# Fitting a minibinder to a proline-bearing loop of a MotB family protein

A proline, its ring closed back onto its own backbone, sits between a valine and an isoleucine in a surface loop of a chemotaxis protein of the MotB family from Leptospira interrogans. That protein is our target, and the loop and its polar surroundings form the site for an 83-residue helical minibinder.

Target sequence: MKHLSENQKKELDRLSDQANELENKLTDEIKKGQIRLKRFHDRLVINIDDKISFDSGSADLKKQILPALDKIKEILGNYPGNLIIIEGHTDNVPIRTKKFSDNWQLSGERALSVLHYFLESKILDPRNFSLAGYGEFQPIVSNDTPENRALNRRVDIVVVPR

Starting binder: SNFTKKELKDIVQEIYEDLREAIAEDEELTEEKREDKIEYFRGQAEVYKKMIEKILGEVDVDLEATTLKEIEKEIIKLLKKLQ

Folding the sequences together gives this model.
């Protein structure tokens, strides 16, 4: 930190400004627990709750989350040059359907659905995006209670300055 | 994953509550979405039947159930075994 270049300091300030703008625009969603914003020294993580976003076992976005995604999309569009990584996560409950054989596939397809939604409007540059499905293997809390499992079921939008 | 009886009870209870929500929505579902939900819940019933049987012995669950209400009856059998 003591040896940050002038460019590195500018990118951290932009990240802080972006985080402040997101908090202001998403106040209601944050109060409802639908979105959580986590600030790190080198990145911003926008955590989106699974229950508002998808039906059980589905990767199709529910209409209820779309206004929040639109707000996020517009703010991210004001800060071109960031890398945007969309990460799918599940709890540790096994799943098997015809469409999805496991939590790896489910998490990857959920991340892809969010990516497709962001790119529909052409506001965001697709060259700045990547995606990952982590299945159950990147929990933010232990999977020991229903409440904790609900916290692990999420999509994270990770914003990294370049 | 190895689940305790208590953990399985919690998980199957969550599945049951999600299934009740799907039943309440049933008339609003397209045929395709209904079939997706049926297949999801049937698959979950199969997974938990096997896990419960390893710990607690056989459960007479019909994995050929074809409607959400039929699957609900089968999930209730799993919950009763976990009581």
């Amino acid at each position: 930190m003591k040896h940050l270049s002038e460019n590195q300091k500018k990118e951290l300030d932009r990240l802080s400004d972006q985080a402040n703008e997101l908090e202001n625009k998403l106040t209601d969603e944050i109060k409802k627990g639908q979105i959580r914003l986590k600030r790190f020294h080198d990145r911003l993580v926008i955590n989106i709750d699974d229950k508002i976003s998808f039906d059980s076992g589905s990767a199709d976005l529910k209409k209820q989350i779309l206004p929040a995604l639109d707000k996020i999309k517009e703010i991210l569009g004001n800060y071109p040059g960031n890398l945007i990584i969309i990460e799918g996560h599940t709890d540790n409950v096994p799943i098997r359907t015809k469409k999805f054989s496991d939590n790896w596939q489910l998490s990857g397809e959920r991340a892809l659905s969010v990516l497709h939604y962001f790119l529909e409007s052409k506001i965001l540059d697709p060259r700045n995006f990547s995606l990952a499905g982590y299945g159950e293997f990147q929990p933010i809390v232990s999977n020991d209670t229903p409440e904790n499992r609900a916290l692990n079921r999420r999509v994270d939008i990770v914003v990294v300055p370049r | 994953s190895n689940f305790t009886k208590k953990e399985l009870k919690d998980i199957v209870q969550e599945i049951y509550e999600d299934l009740r929500e799907a039943i309440a929505e049933d008339e609003e579902l397209t045929e395709e979405k209904r079939e997706d939900k049926i297949e999801y819940f049937r698959g979950q019933a199969e997974v938990y039947k096997k896990m419960i049987e390893k710990i607690l012995g056989e459960v007479d669950v019909d994995l050929e159930a074809t409607t959400l209400k039929e699957i609900e009856k089968e999930i209730i059998k799993l919950l009763k075994k976990l009581q």

Structures and outcomes here are computed rather than measured, with each change in binding reflecting how a structure prediction model rates that variant's interface. Every variant is built from and compared with the best design so far, called the reference.

## Y48I

Problem: Binder Y48, on helix 2, rests against target V93. What happens with isoleucine there?

Solution: Predicted affinity increases sharply, and the variant becomes the reference. I48 makes no lasting target contact, but binder V47 now meets target P94. Removing the bulky ring may let the helix settle against the loop.

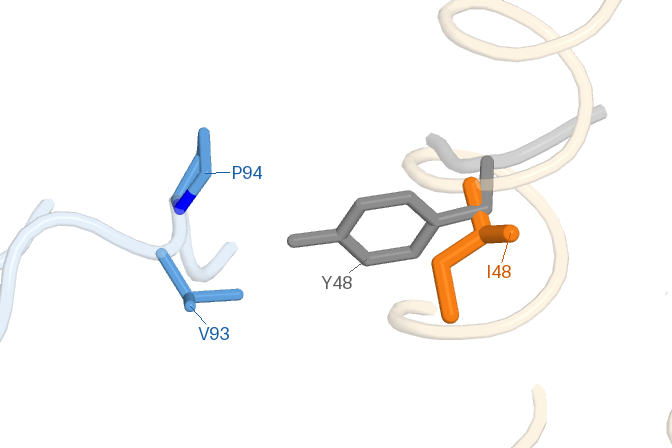
Y48I near target V93 and P94, with the old side chain gray, the new one orange and target residues blue. Only one of the repeated predictions is pictured each time, with dashes for its possible hydrogen bonds; only those that persist from model to model count as bonds in the text.

## G43S

Problem: Binder G43, on helix 2, only grazes target R96. How does serine fare?

Solution: Predicted affinity decreases steeply. The model finds no reliable binding pose, so there are no new contacts to explain the loss.

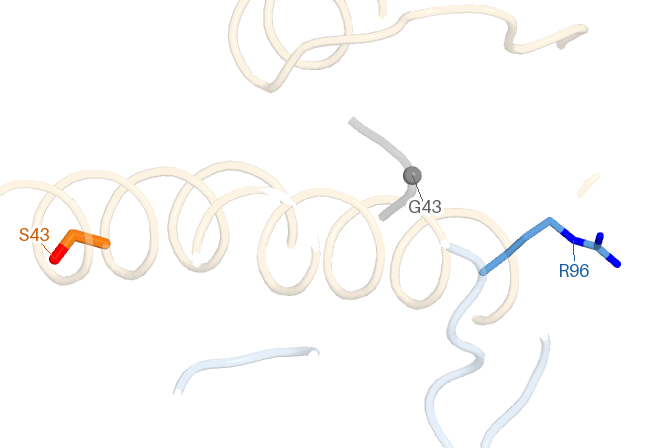
G43S overlaid on the reference pose, beside target R96.

## E39D

Problem: Binder E39, on helix 2, lies against target T97 and K98 and hydrogen-bonds to the K98 backbone. What does a shorter acid do?

Solution: Predicted affinity increases, and D39 is carried forward. The contacts stay the same. With one less methylene, aspartate may make them while giving up less flexibility.

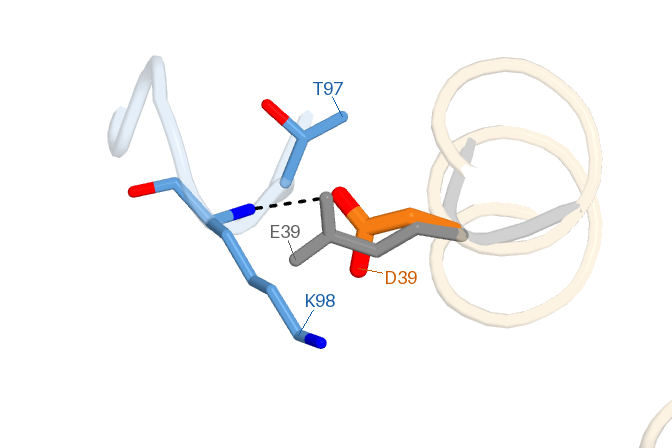
E39D with target T97 and K98.

## D39W and G43Q

Problem: Binder D39 holds target T97 and K98, while G43 skims target R96. What if they become tryptophan and glutamine?

Solution: The pair brings a large decrease in predicted affinity and no dependable pose. Added bulk may crowd the loop, though either substitution could be responsible.

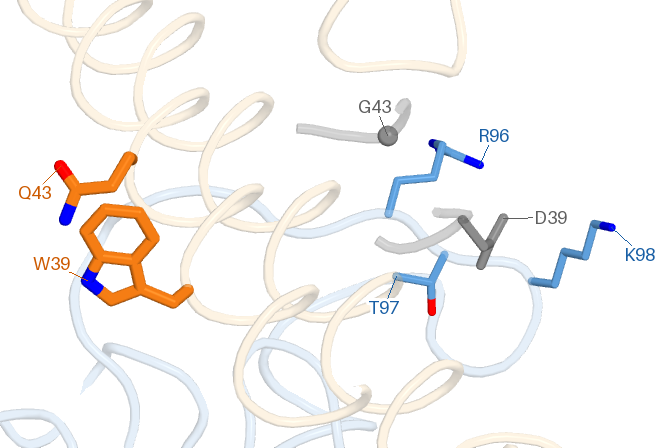
D39W and G43Q overlaid on the reference pose, with target R96, T97 and K98.

## I48Y

Problem: Binder I48 has no stable partner on the target. What does restoring tyrosine do, now that D39 is present?

Solution: Predicted affinity decreases greatly. Y48 touches target V93 again, but isoleucine has now done better in both backgrounds, suggesting that this contact costs a better fit elsewhere.

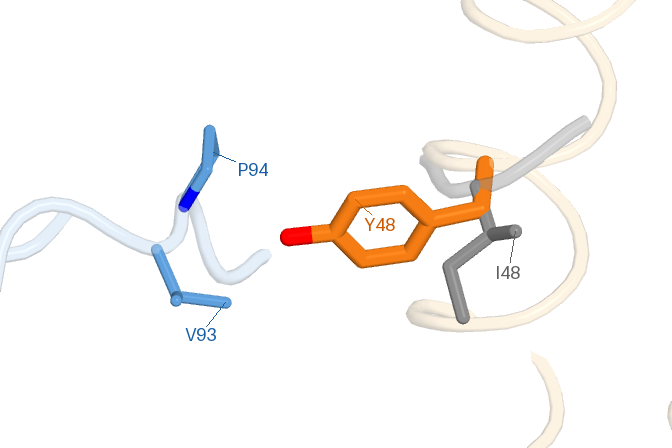
I48Y with target V93 and P94.

## D39L

Problem: Binder D39 touches target T97 and bonds to the K98 backbone. Can leucine, similarly branched but nonpolar, stand in?

Solution: Predicted affinity decreases sharply, and the binder's placement becomes uncertain. Leucine's side chain cannot hydrogen-bond and has no charge to complement the nearby lysines, which probably explains why both acids do better.

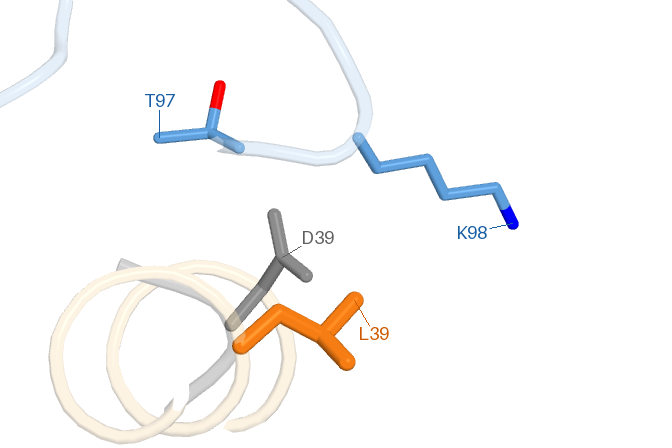
D39L with target T97 and K98.

## F3E

Problem: Binder F3, in the N-terminal loop, leans on target N92 and P94. What follows from a change to glutamate?

Solution: A large decrease in predicted affinity follows, with no convincing pose. Aromatic rings pack well against proline, and a carboxylate is probably a poor replacement.

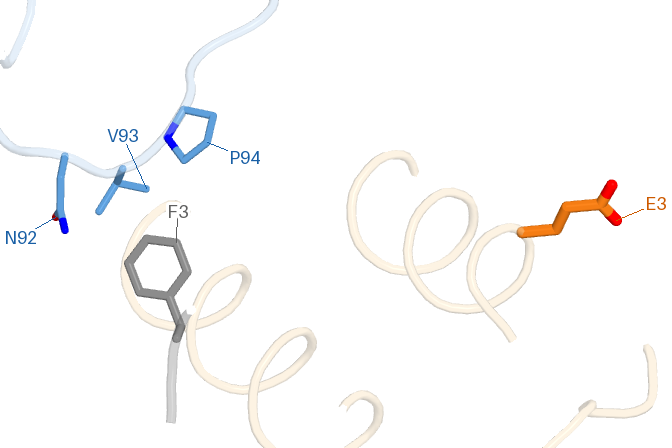
F3E overlaid on the reference pose, with target N92, V93 and P94.

## E7Q and G43S

Problem: Binder E7, on helix 1, brushes target D144 and R149, and G43 just reaches target R96. How do glutamine and serine fare together?

Solution: Predicted affinity increases, and both substitutions enter the reference. S43 hydrogen-bonds to the R96 backbone, Q7 keeps the same faint contacts, and binder E32 and D36 gain a salt bridge and packing, respectively, with target K99.

Serine alone did badly earlier, so its effect seems to depend on context, perhaps on D39 or on removing a negative charge near target D144. Neither substitution can take sole credit.

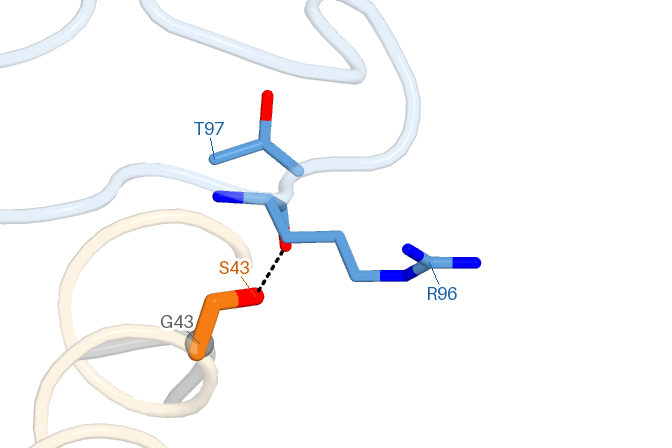
G43S with target R96 and T97.

## I11T

Problem: Binder I11, on helix 1, nestles against target V93 and R149. What does threonine do here?

Solution: Predicted affinity decreases heavily, leaving no trustworthy pose. Threonine keeps the branching but is smaller and more polar, so it likely covers the valine and the arginine's carbon chain less well.

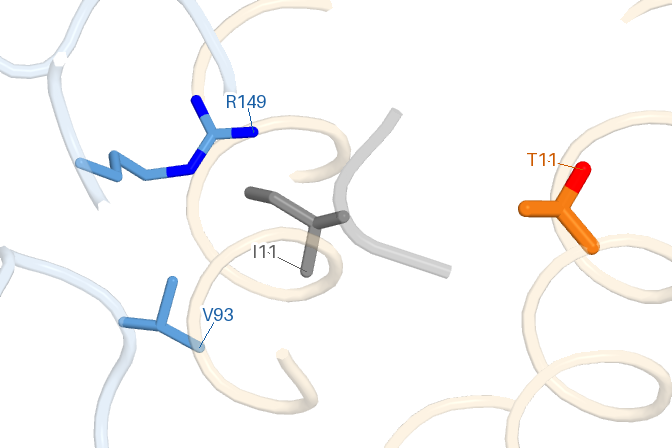
I11T overlaid on the reference pose, with target V93 and R149.

## I15T

Problem: Binder I15, a turn further along helix 1, has no persistent target contact. How does the same swap play out?

Solution: Predicted affinity is about unchanged, and the reference keeps I15. T15 also stays off the target. Binder E14 loses its salt bridge to target R153 and binder M51 its contact with P94, apparently at little cost.

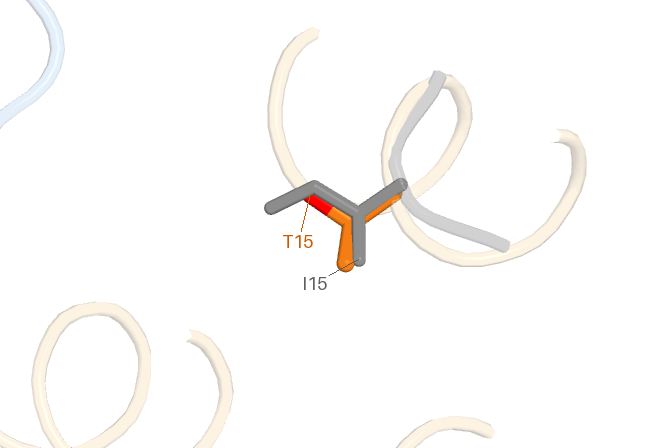
I15T, with no target residue close enough to draw.

## V47I

Problem: Binder V47, on helix 2, sits against target P94. What difference does one more carbon make?

Solution: The variant increases predicted affinity and becomes the reference. I47 keeps P94 and also reaches target I95, plausibly burying more of the loop's nonpolar surface.

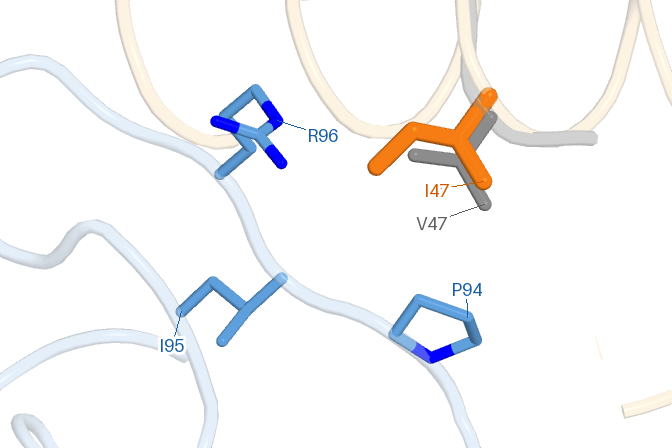
V47I with target P94, I95 and R96.

## S1Q

Problem: Binder S1, at the tip of the chain, makes glancing contact with target N92 and E136. What does the longer glutamine change?

Solution: Predicted affinity holds roughly level, so S1 stays. Q1 lies against target N92 and P94 and hydrogen-bonds to E136, but pinning down a mobile terminus may cost as much as those contacts return.

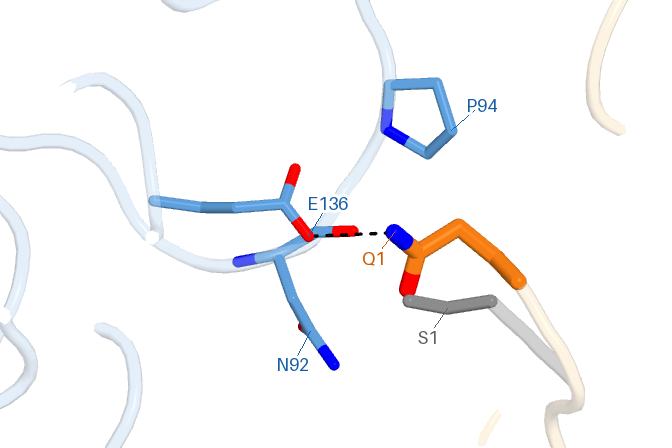
S1Q with target N92, P94 and E136.

## I23V and Q44M

Problem: Binder I23, on helix 1, has no regular target contact, while Q44, on helix 2, hydrogen-bonds to the target's P94 backbone. What if they become valine and methionine?

Solution: There is little change in predicted affinity, and neither is kept. V23 remains off the interface. M44 trades the hydrogen bond for contact with target I95, which binder Y40 gives up, so gains and losses may cancel.

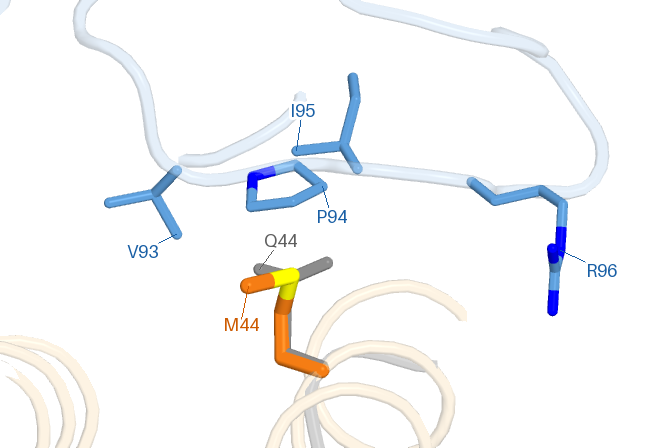
Q44M with target V93, P94, I95 and R96.

## Y40F and Q44N

Problem: Binder Y40, on helix 2, spans target S56, G57, I95 and T97, and Q44 bonds to the P94 backbone. What comes of removing the tyrosine's hydroxyl and shortening the amide side chain?

Solution: Predicted affinity decreases strongly, with no well-defined pose. Asparagine may fall short of the backbone, or the hydroxyl may matter. This variant cannot separate the two.

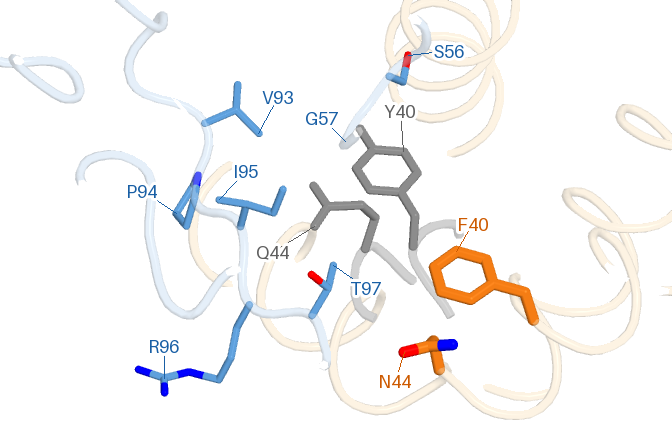
Y40F and Q44N overlaid on the reference pose, with target S56, G57 and V93 through T97.

## S43L

Problem: Binder S43 hydrogen-bonds to the backbone of target R96. How does leucine compare?

Solution: The decrease in predicted affinity is large, and the model cannot place the binder with confidence. Leucine lacks the hydroxyl and is probably too big so close to the target backbone.

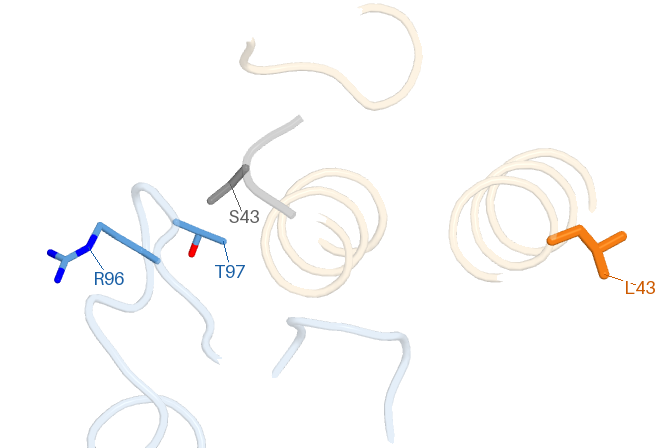
S43L overlaid on the reference pose, with target R96 and T97.

## E28D

Problem: Binder E28, on helix 1, makes no sustained target contact. What happens when it shortens to aspartate?

Solution: Predicted affinity decreases sharply, and no reliable pose emerges. The contacts do not explain this. Aspartate's weaker preference for helices might disturb the binder's own shape here.

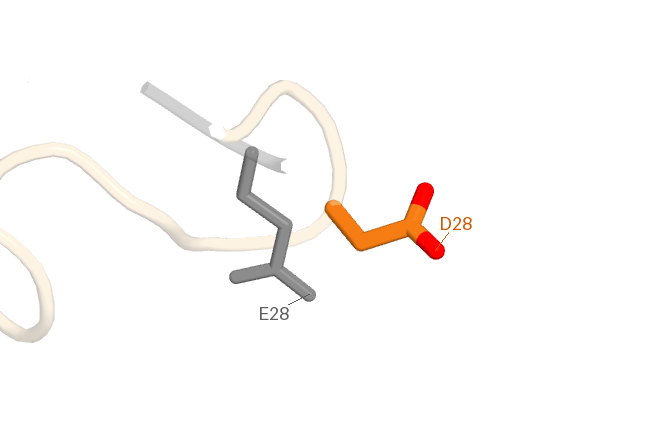
E28D overlaid on the reference pose, with no target residue close enough to draw.

## The resulting design: E7Q, E39D, G43S, V47I and Y48I

The best design of the series carries these five substitutions. Its predicted affinity is far above that of the start, and its interface is modelled with confidence.

Final binder: SNFTKKQLKDIVQEIYEDLREAIAEDEELTEEKREDKIDYFRSQAEIIKKMIEKILGEVDVDLEATTLKEIEKEIIKLLKKLQ

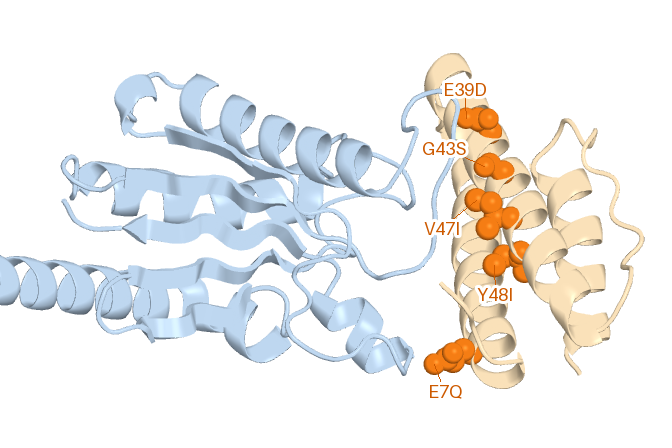
The final complex, with the target pale blue, the binder pale orange and side chains that differ from the start as orange spheres.

## What this target wants from a binder

The predictions favor nonpolar cover for target V93, P94 and I95: an aromatic ring at binder position 3 and isoleucines at 11 and 47. At 48 they prefer isoleucine to tyrosine, even though only tyrosine steadily touches the target.

They also favor polar residues along the same loop's backbone, where binder D39 bonds to K98, S43 to R96 and Q44 to P94. Serine's success is seen only alongside Q7 and D39, and methionine appears tolerable at 44. Binder Y40 links this loop to target S56 and G57.

Around that core, the final model pairs binder E14 with target R153, D18 and E21 with K51, E32 and D36 with K99, and K37 with D55, while binder Q7 bonds to the D144 backbone. None of these binder positions is tested alone.

The predictions argue against leucine at 39 or 43, glutamate at 3, threonine at 11, aspartate at 28, and the pairs D39W with G43Q and Y40F with Q44N. They favor side chains sized to fit the loop, and extra contacts alone do not assure higher predicted affinity.